# A nanobody against a Hyphomicrobiales DUF3781 protein

The starting design is a 125-residue nanobody that rests its CDR2 and CDR3 loops against a DUF3781 domain-containing protein from a Hyphomicrobiales bacterium. All structures here are predicted, and every verdict on binding is computed from them rather than measured.

Target: MDKQYLVIEDTKKLIAANFTNTEMGLVRIAKNLNLQEMDESEIVRHCHKIILSTPISKIKVRGKNYYLYSHEYLAVLTINRSSLGIITAKPYL

Starting design: QVQLQESGGGLVQAGGSLRLSCAASGRTSSINAMGWFRKAPGKEREFVAAILSFTDYTYYADSVKGRFAFSRDNAKNTVYLQMNSLKPEDTAVYYCVAKESLNGRLTVESEYDYWGQGTQVTVSS

In silico complex, binder last:
Amino acid sequence: MDKQYLVIEDTKKLIAANFTNTEMGLVRIAKNLNLQEMDESEIVRHCHKIILSTPISKIKVRGKNYYLYSHEYLAVLTINRSSLGIITAKPYL
Amino acid sequence: QVQLQESGGGLVQAGGSLRLSCAASGRTSSINAMGWFRKAPGKEREFVAAILSFTDYTYYADSVKGRFAFSRDNAKNTVYLQMNSLKPEDTAVYYCVAKESLNGRLTVESEYDYWGQGTQVTVSS
């Protein structure tokens, strides 16, 4: 099965507690979201806020990834489902 | 540089309650998350709960969810673990933990920089 039927609140809590970033990944997130003035801790805090504020109806599963569509922060986070590593962040209009 | 002191452990009958406290001292402004781990006889150390310093986000292990409540008193640099509906399998040494980095997992013990000495909780049947 490569498709998930339902993202539930426990799924979001798991993501929020266990997501990871590489140093290069944080640089990429900062560049893509125009957050270059933020230090690493501030960028990770921003990621926590995106995840926690994204309603589960805006969390989509496609293949190996979660996609978190944040209207509040105008961003989409792509997170690997197995590792919970943030692959990238992109502007979302 | 950060010291953690647990208190509130003890002996309680199944179904009872205890409240653990953990007081942090030293350079506490560098702490971004605090949590609890526990070690039961014959079992590996396991995650219990964590709380972020910049929000009220709290995450619980499935085995304690709904029974334990984690809270923070910023004025006292103290966190609390209210443990209700205690079971014999909750018997363990409970360790307060703290970490400086927000990067990394809240549930992984190697991510935590500071550890308390532990407090014994014993739940009798």

Residues are numbered sequentially along each chain, not by an antibody scheme.

Two helical stretches of the target supply most of the site. One carries Lys13, Ala16, Ala17 and Asn18 and leads into a loop at Phe19 and Thr20; the other carries Val44, Arg45 and His48. Both binder loops reach both stretches. Elsewhere on the binder, Asn32 of CDR1 hydrogen-bonds to target Arg45, and framework Lys65 forms a salt bridge with target Asp10.

Each design is made from the best one so far, called the parent sequence, and compared with it. All swaps are in the binder.

## Around the target's Ala17 and Asn18

T107V replaces a CDR3 threonine that hydrogen-bonds to target Asn18. With this swap, predicted binding comes out far weaker than for the parent sequence. The model finds no reliable placement for the binder. Valine has threonine's shape without its hydroxyl, so the loop as it stands probably depends on that polar anchor.

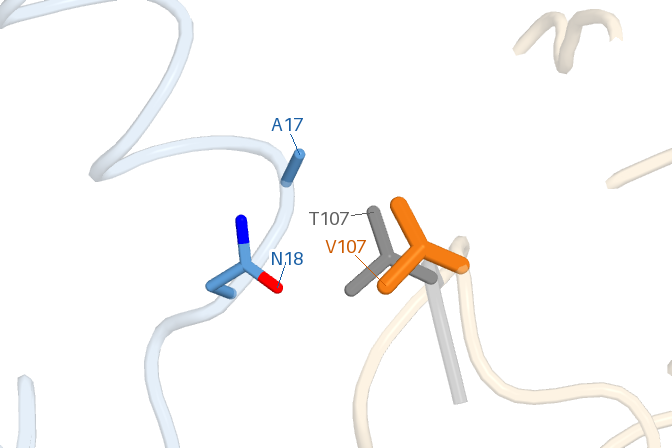
T107V beside target Ala17 and Asn18, with the old side chain gray, the new one orange and target residues blue. Only one of the repeated predictions is pictured each time, with dashes for its possible hydrogen bonds; the discussion ignores those that don't recur across predictions.

Y59E/L102H changes CDR2's Tyr59, which lies against target Lys13, Leu14 and Ala17, and CDR3's Leu102, which touches target Val44 and Arg45. Carrying both swaps, the binder is predicted to bind much worse than the parent sequence. Its position becomes uncertain. Both new residues are more polar and may suit these contacts poorly, but their effects cannot be separated.

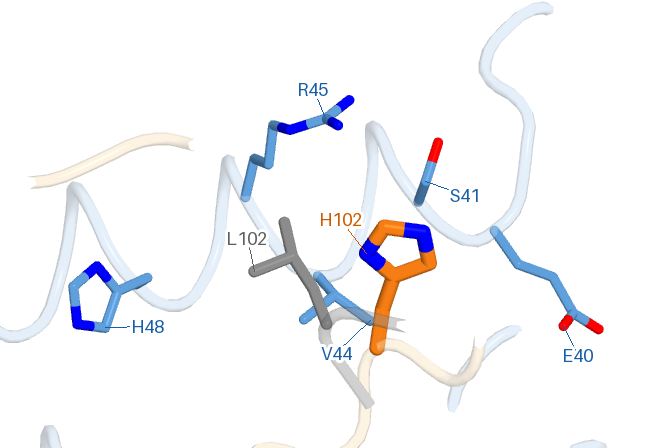
L102H with target Glu40, Ser41, Val44, Arg45 and His48.

Y59W alone puts a larger aromatic ring where tyrosine meets target Lys13, Leu14 and Ala17. The variant looks, in the model, like a far worse binder than the parent sequence. No convincing complex forms, suggesting that aromatic character is not enough here.

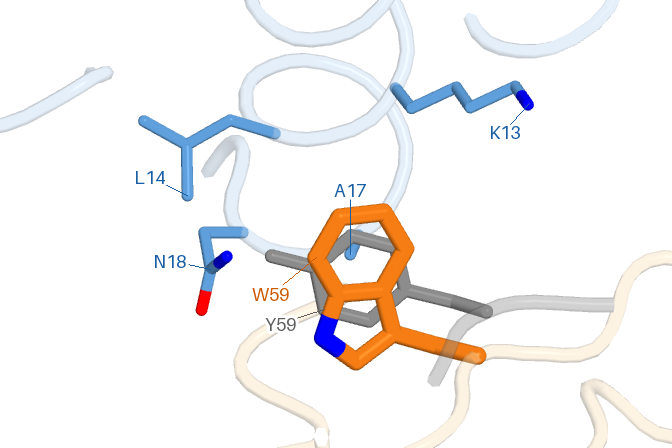
Y59W with target Lys13, Leu14, Ala17 and Asn18.

Y59A/R105G trims that same tyrosine and removes the CDR3 arginine side chain lying along target Asn18 and Thr20. Set against the parent sequence, this design is expected to bind far more weakly. It has no dependable docking position, plausibly because two large contact surfaces disappear together.

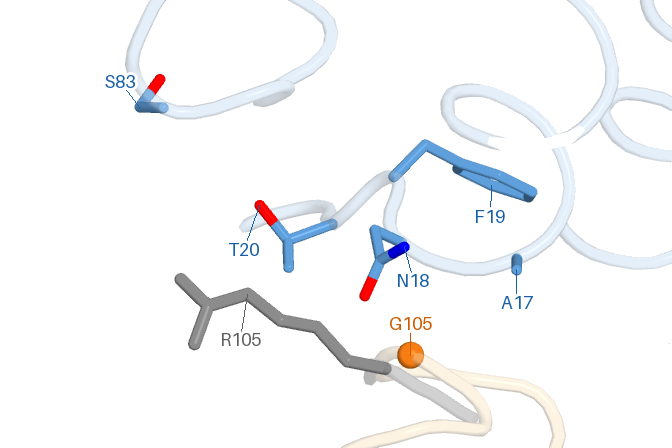
R105G, laid onto the parent's pose, with target Ala17, Asn18, Phe19, Thr20 and Ser83.

L106D/T107I alters two CDR3 neighbors. Leu106 covers target Ala17 and shares a backbone hydrogen bond with it, while Thr107 bonds to target Asn18. With the pair, computed binding falls far below that of the parent sequence. The arrangement is unresolved. A charge beside alanine's methyl group and the loss of a hydroxyl could each be costly.

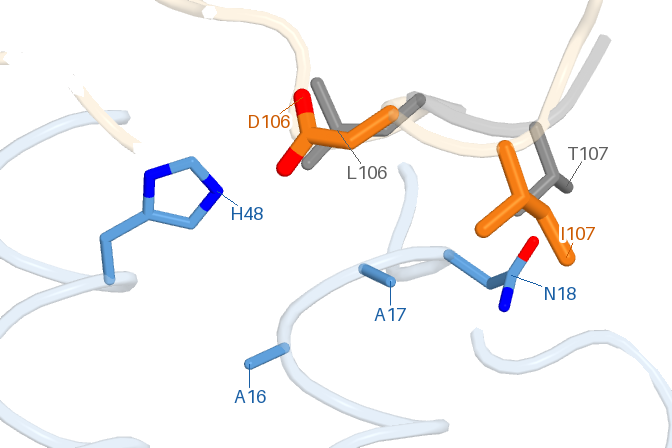
L106D/T107I with target Ala16, Ala17, Asn18 and His48.

Y59L offers an aliphatic side chain to the target's Lys13, Leu14 and Ala17 in place of the tyrosine ring. Carrying it, the binder is modelled as binding much worse than the parent sequence. It does not dock convincingly. Since tryptophan also fares badly, this patch seems to favor tyrosine's particular size and shape over hydrophobicity in general.

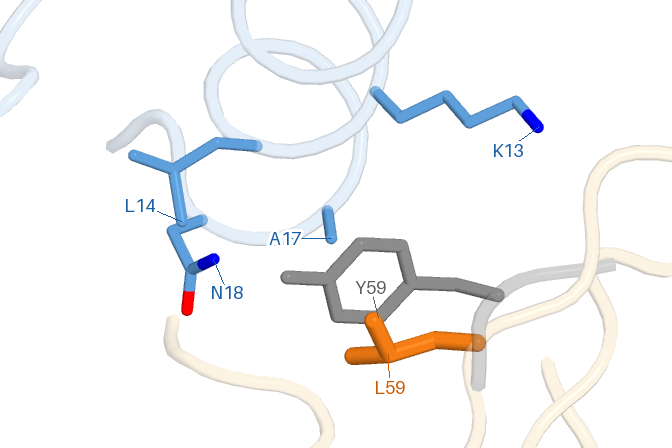
Y59L with target Lys13, Leu14, Ala17 and Asn18.

## The target's His48 helix and the loop at Phe19

L52F/L106W enlarges two leucines, one in CDR2 against target His48 and one in CDR3 against target Ala17. The variant looks like a far poorer binder than the parent sequence in the prediction. No trustworthy placement emerges. Crowding is a reasonable guess, though either ring could be responsible.

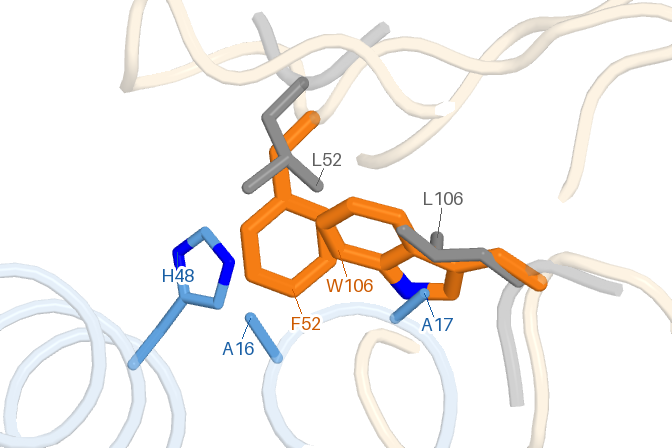
L52F/L106W with target Ala16, Ala17 and His48.

F54M replaces the CDR2 phenylalanine that leans on target Arg45 and His48. Compared with the parent sequence, the variant is predicted to bind more weakly. Met54 holds no consistent contact with the target, although binder Thr107 gains some packing against target Asn18. Methionine is hydrophobic but flexible, and may be too mobile to stay seated on this helix.

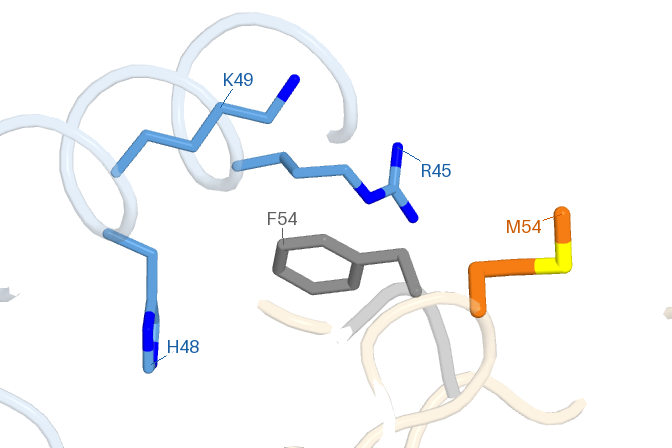
F54M with target Arg45, His48 and Lys49.

L102W puts a bulky ring where leucine touches target Val44 and Arg45. With this swap, modelled binding comes out weaker than for the parent sequence. The binder's position is in doubt, so no new contacts can be trusted; the indole may be too large for the site.

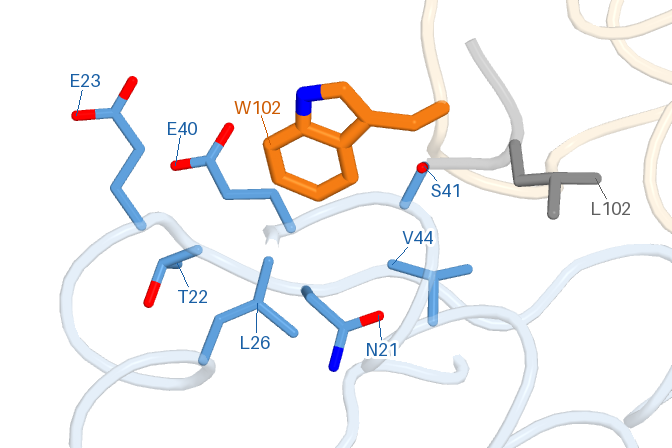
L102W with target Asn21, Thr22, Glu23, Leu26, Glu40, Ser41 and Val44.

L52V/G104D shortens the leucine against target His48 and adds an acidic side chain at Gly104, a CDR3 residue that only grazes target Phe19. Carrying these swaps, the binder is expected to bind much worse than the parent sequence. The model cannot settle on a complex. Valine may fall short of the histidine, or aspartate may be hard to accommodate near the phenylalanine.

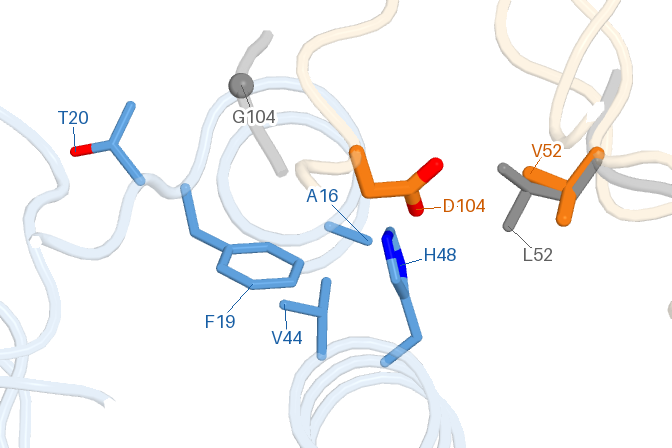
L52V/G104D, laid onto the parent's pose, with target Ala16, Phe19, Thr20, Val44 and His48.

L102V/T107L shortens the leucine on target Val44 and Arg45 and replaces the threonine bonded to target Asn18. The predicted variant looks like a far worse binder than the parent sequence. Its orientation is unreliable. The missing hydroxyl could account for this, as with T107V, leaving the effect of Val102 unknown.

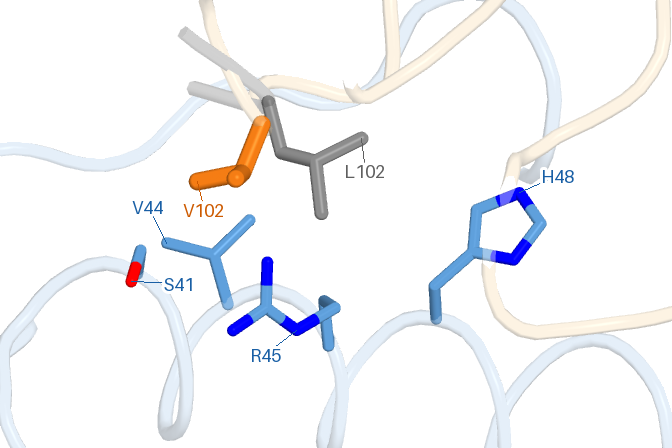
L102V with target Ser41, Val44, Arg45 and His48.

## CDR3 and CDR2 across the site

R105G, now on its own, strips away the side chain that lies along target Asn18 and Thr20. Against the parent sequence, its computed binding is far weaker. No well-defined complex results, so this swap is damaging even with Tyr59 intact. Glycine probably both removes contact surface and loosens the loop.

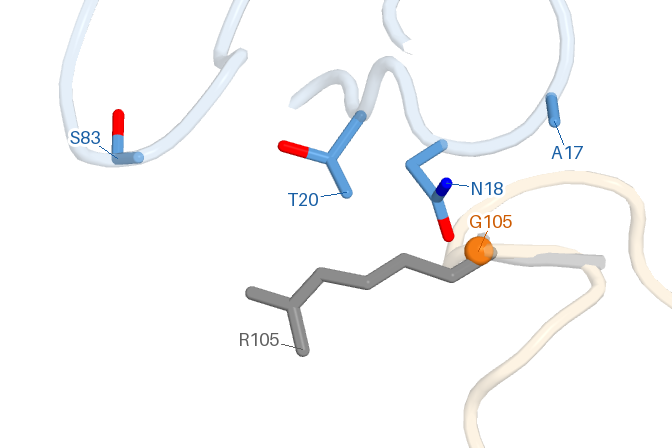
R105G with target Ala17, Asn18, Thr20 and Ser83.

F54M/L102G changes the phenylalanine on target Arg45 and His48 together with the leucine on target Val44 and Arg45. With both swaps, predicted binding comes out much weaker than for the parent sequence. The binder lacks a credible placement. The drop exceeds that of F54M alone, which suggests that Leu102 helps hold this helix.

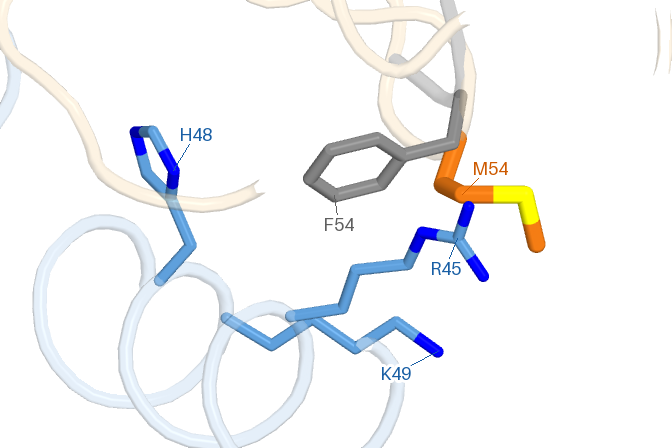
F54M with target Arg45, His48 and Lys49.

G104A/T107V adds a methyl group to the glycine that skims target Phe19 and removes the hydroxyl bonded to target Asn18. Carrying this pair, the binder is predicted to bind better than the parent sequence, and this design becomes the new parent.

The binder shifts on the target. Ala104 nestles against target Ala17, Asn18 and Phe19 and forms a backbone-to-backbone hydrogen bond with Phe19, while Val107 only brushes Asn18. In CDR2, Phe54 gains contact with target Val44, and Thr55 and Tyr57 reach target His48. Binder Asn32 loses its bond to target Arg45, and Tyr59 leaves target Lys13 and Leu14.

Because T107V alone fares so poorly, G104A is what makes the difference when valine is present. Alanine likely steadies the loop and supplies an anchor that makes the hydroxyl dispensable. Whether valine itself helps is unknown, as G104A is not tested alone.

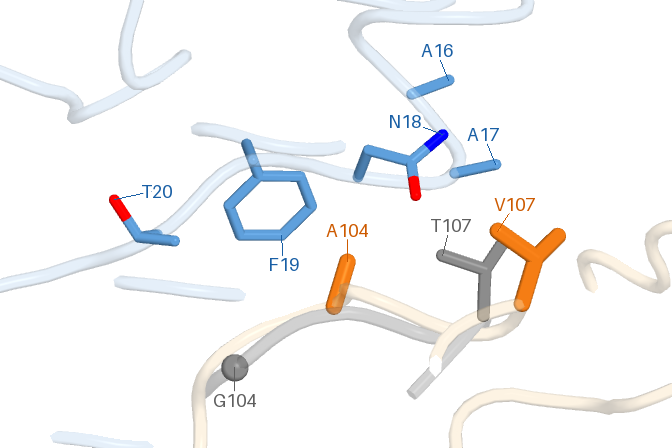
G104A/T107V with target Ala16, Ala17, Asn18, Phe19 and Thr20.

F54I replaces the phenylalanine that, in the new parent, touches target Val44 and Arg45. In the model, the variant looks like a far better binder than the parent sequence, and it is carried forward as the next parent. Ile54 keeps both contacts, adds target His48 and makes a hydrogen bond to target Arg45 through its backbone. Its compact, branched side chain may let the loop sit closer than a ring does. It is also less flexible than methionine, though that swap was made before the binder shifted.

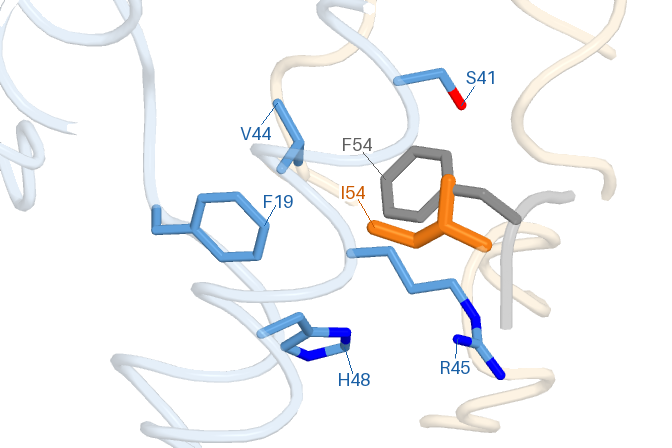
F54I with target Phe19, Ser41, Val44, Arg45 and His48.

Y57H/L102W changes CDR2's Tyr57, which now spans target Ala16, Ala17, His48 and Leu52, and Leu102, which lies against target Glu40, Ser41 and Val44 with a backbone hydrogen bond to Asn21. Relative to the parent sequence, this design is expected to bind far more weakly. The model loses any clear placement. Tryptophan was unfavorable at 102 earlier, and histidine may bridge the helices less well, but neither effect is isolated here.

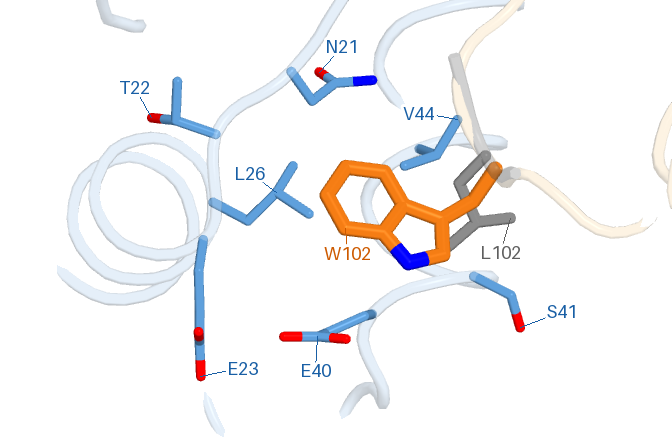
L102W with target Asn21, Thr22, Glu23, Leu26, Glu40, Ser41 and Val44.

## What the target wants

The best design carries F54I/G104A/T107V. It has a confidently modelled interface and is predicted to bind far better than the starting design.

Final design: QVQLQESGGGLVQAGGSLRLSCAASGRTSSINAMGWFRKAPGKEREFVAAILSITDYTYYADSVKGRFAFSRDNAKNTVYLQMNSLKPEDTAVYYCVAKESLNARLVVESEYDYWGQGTQVTVSS

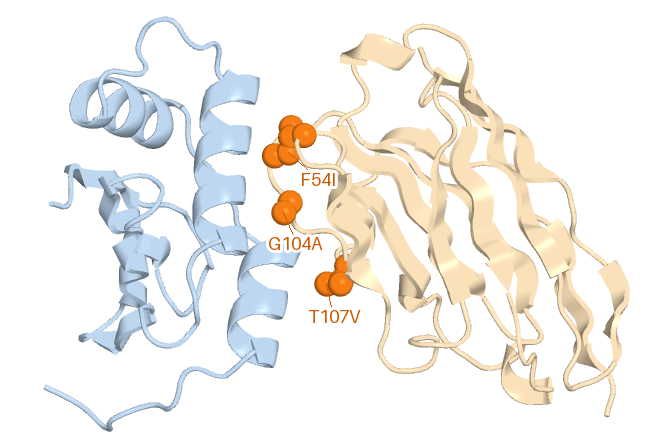
The final complex, with the target pale blue, the binder pale orange and side chains that differ from the start as orange spheres.

The predictions favor a CDR3 that follows the target's backbone from Ala17 to Asn21. Binder Ala104 supplies a small, close-fitting side chain and a backbone bond to target Phe19. Arg105 and Leu106 make backbone bonds to target Ala17, with the long arginine resting on Thr20 and the leucine covering Ala17. Leu102 and Asn103 both bond to target Asn21.

Along the target's other helix, they favor medium-sized aliphatic residues: binder Ile54 against Val44, Arg45 and His48, Leu102 against Glu40, Ser41 and Val44, and Leu52 against His48 and nearby Phe19. Binder Thr55 adds a hydrogen bond to His48. Tyrosine suits position 57, bridging the helices, and position 59, where it ends up against target Lys13 and Ala17. Binder Lys65 finishes close to target Lys13, a like-charge pairing that no swap explores.

The predictions argue against tryptophan or leucine at 59, methionine at 54, tryptophan at 102 and glycine at 105. They also disfavor giving up the hydroxyl at 107 unless alanine occupies 104.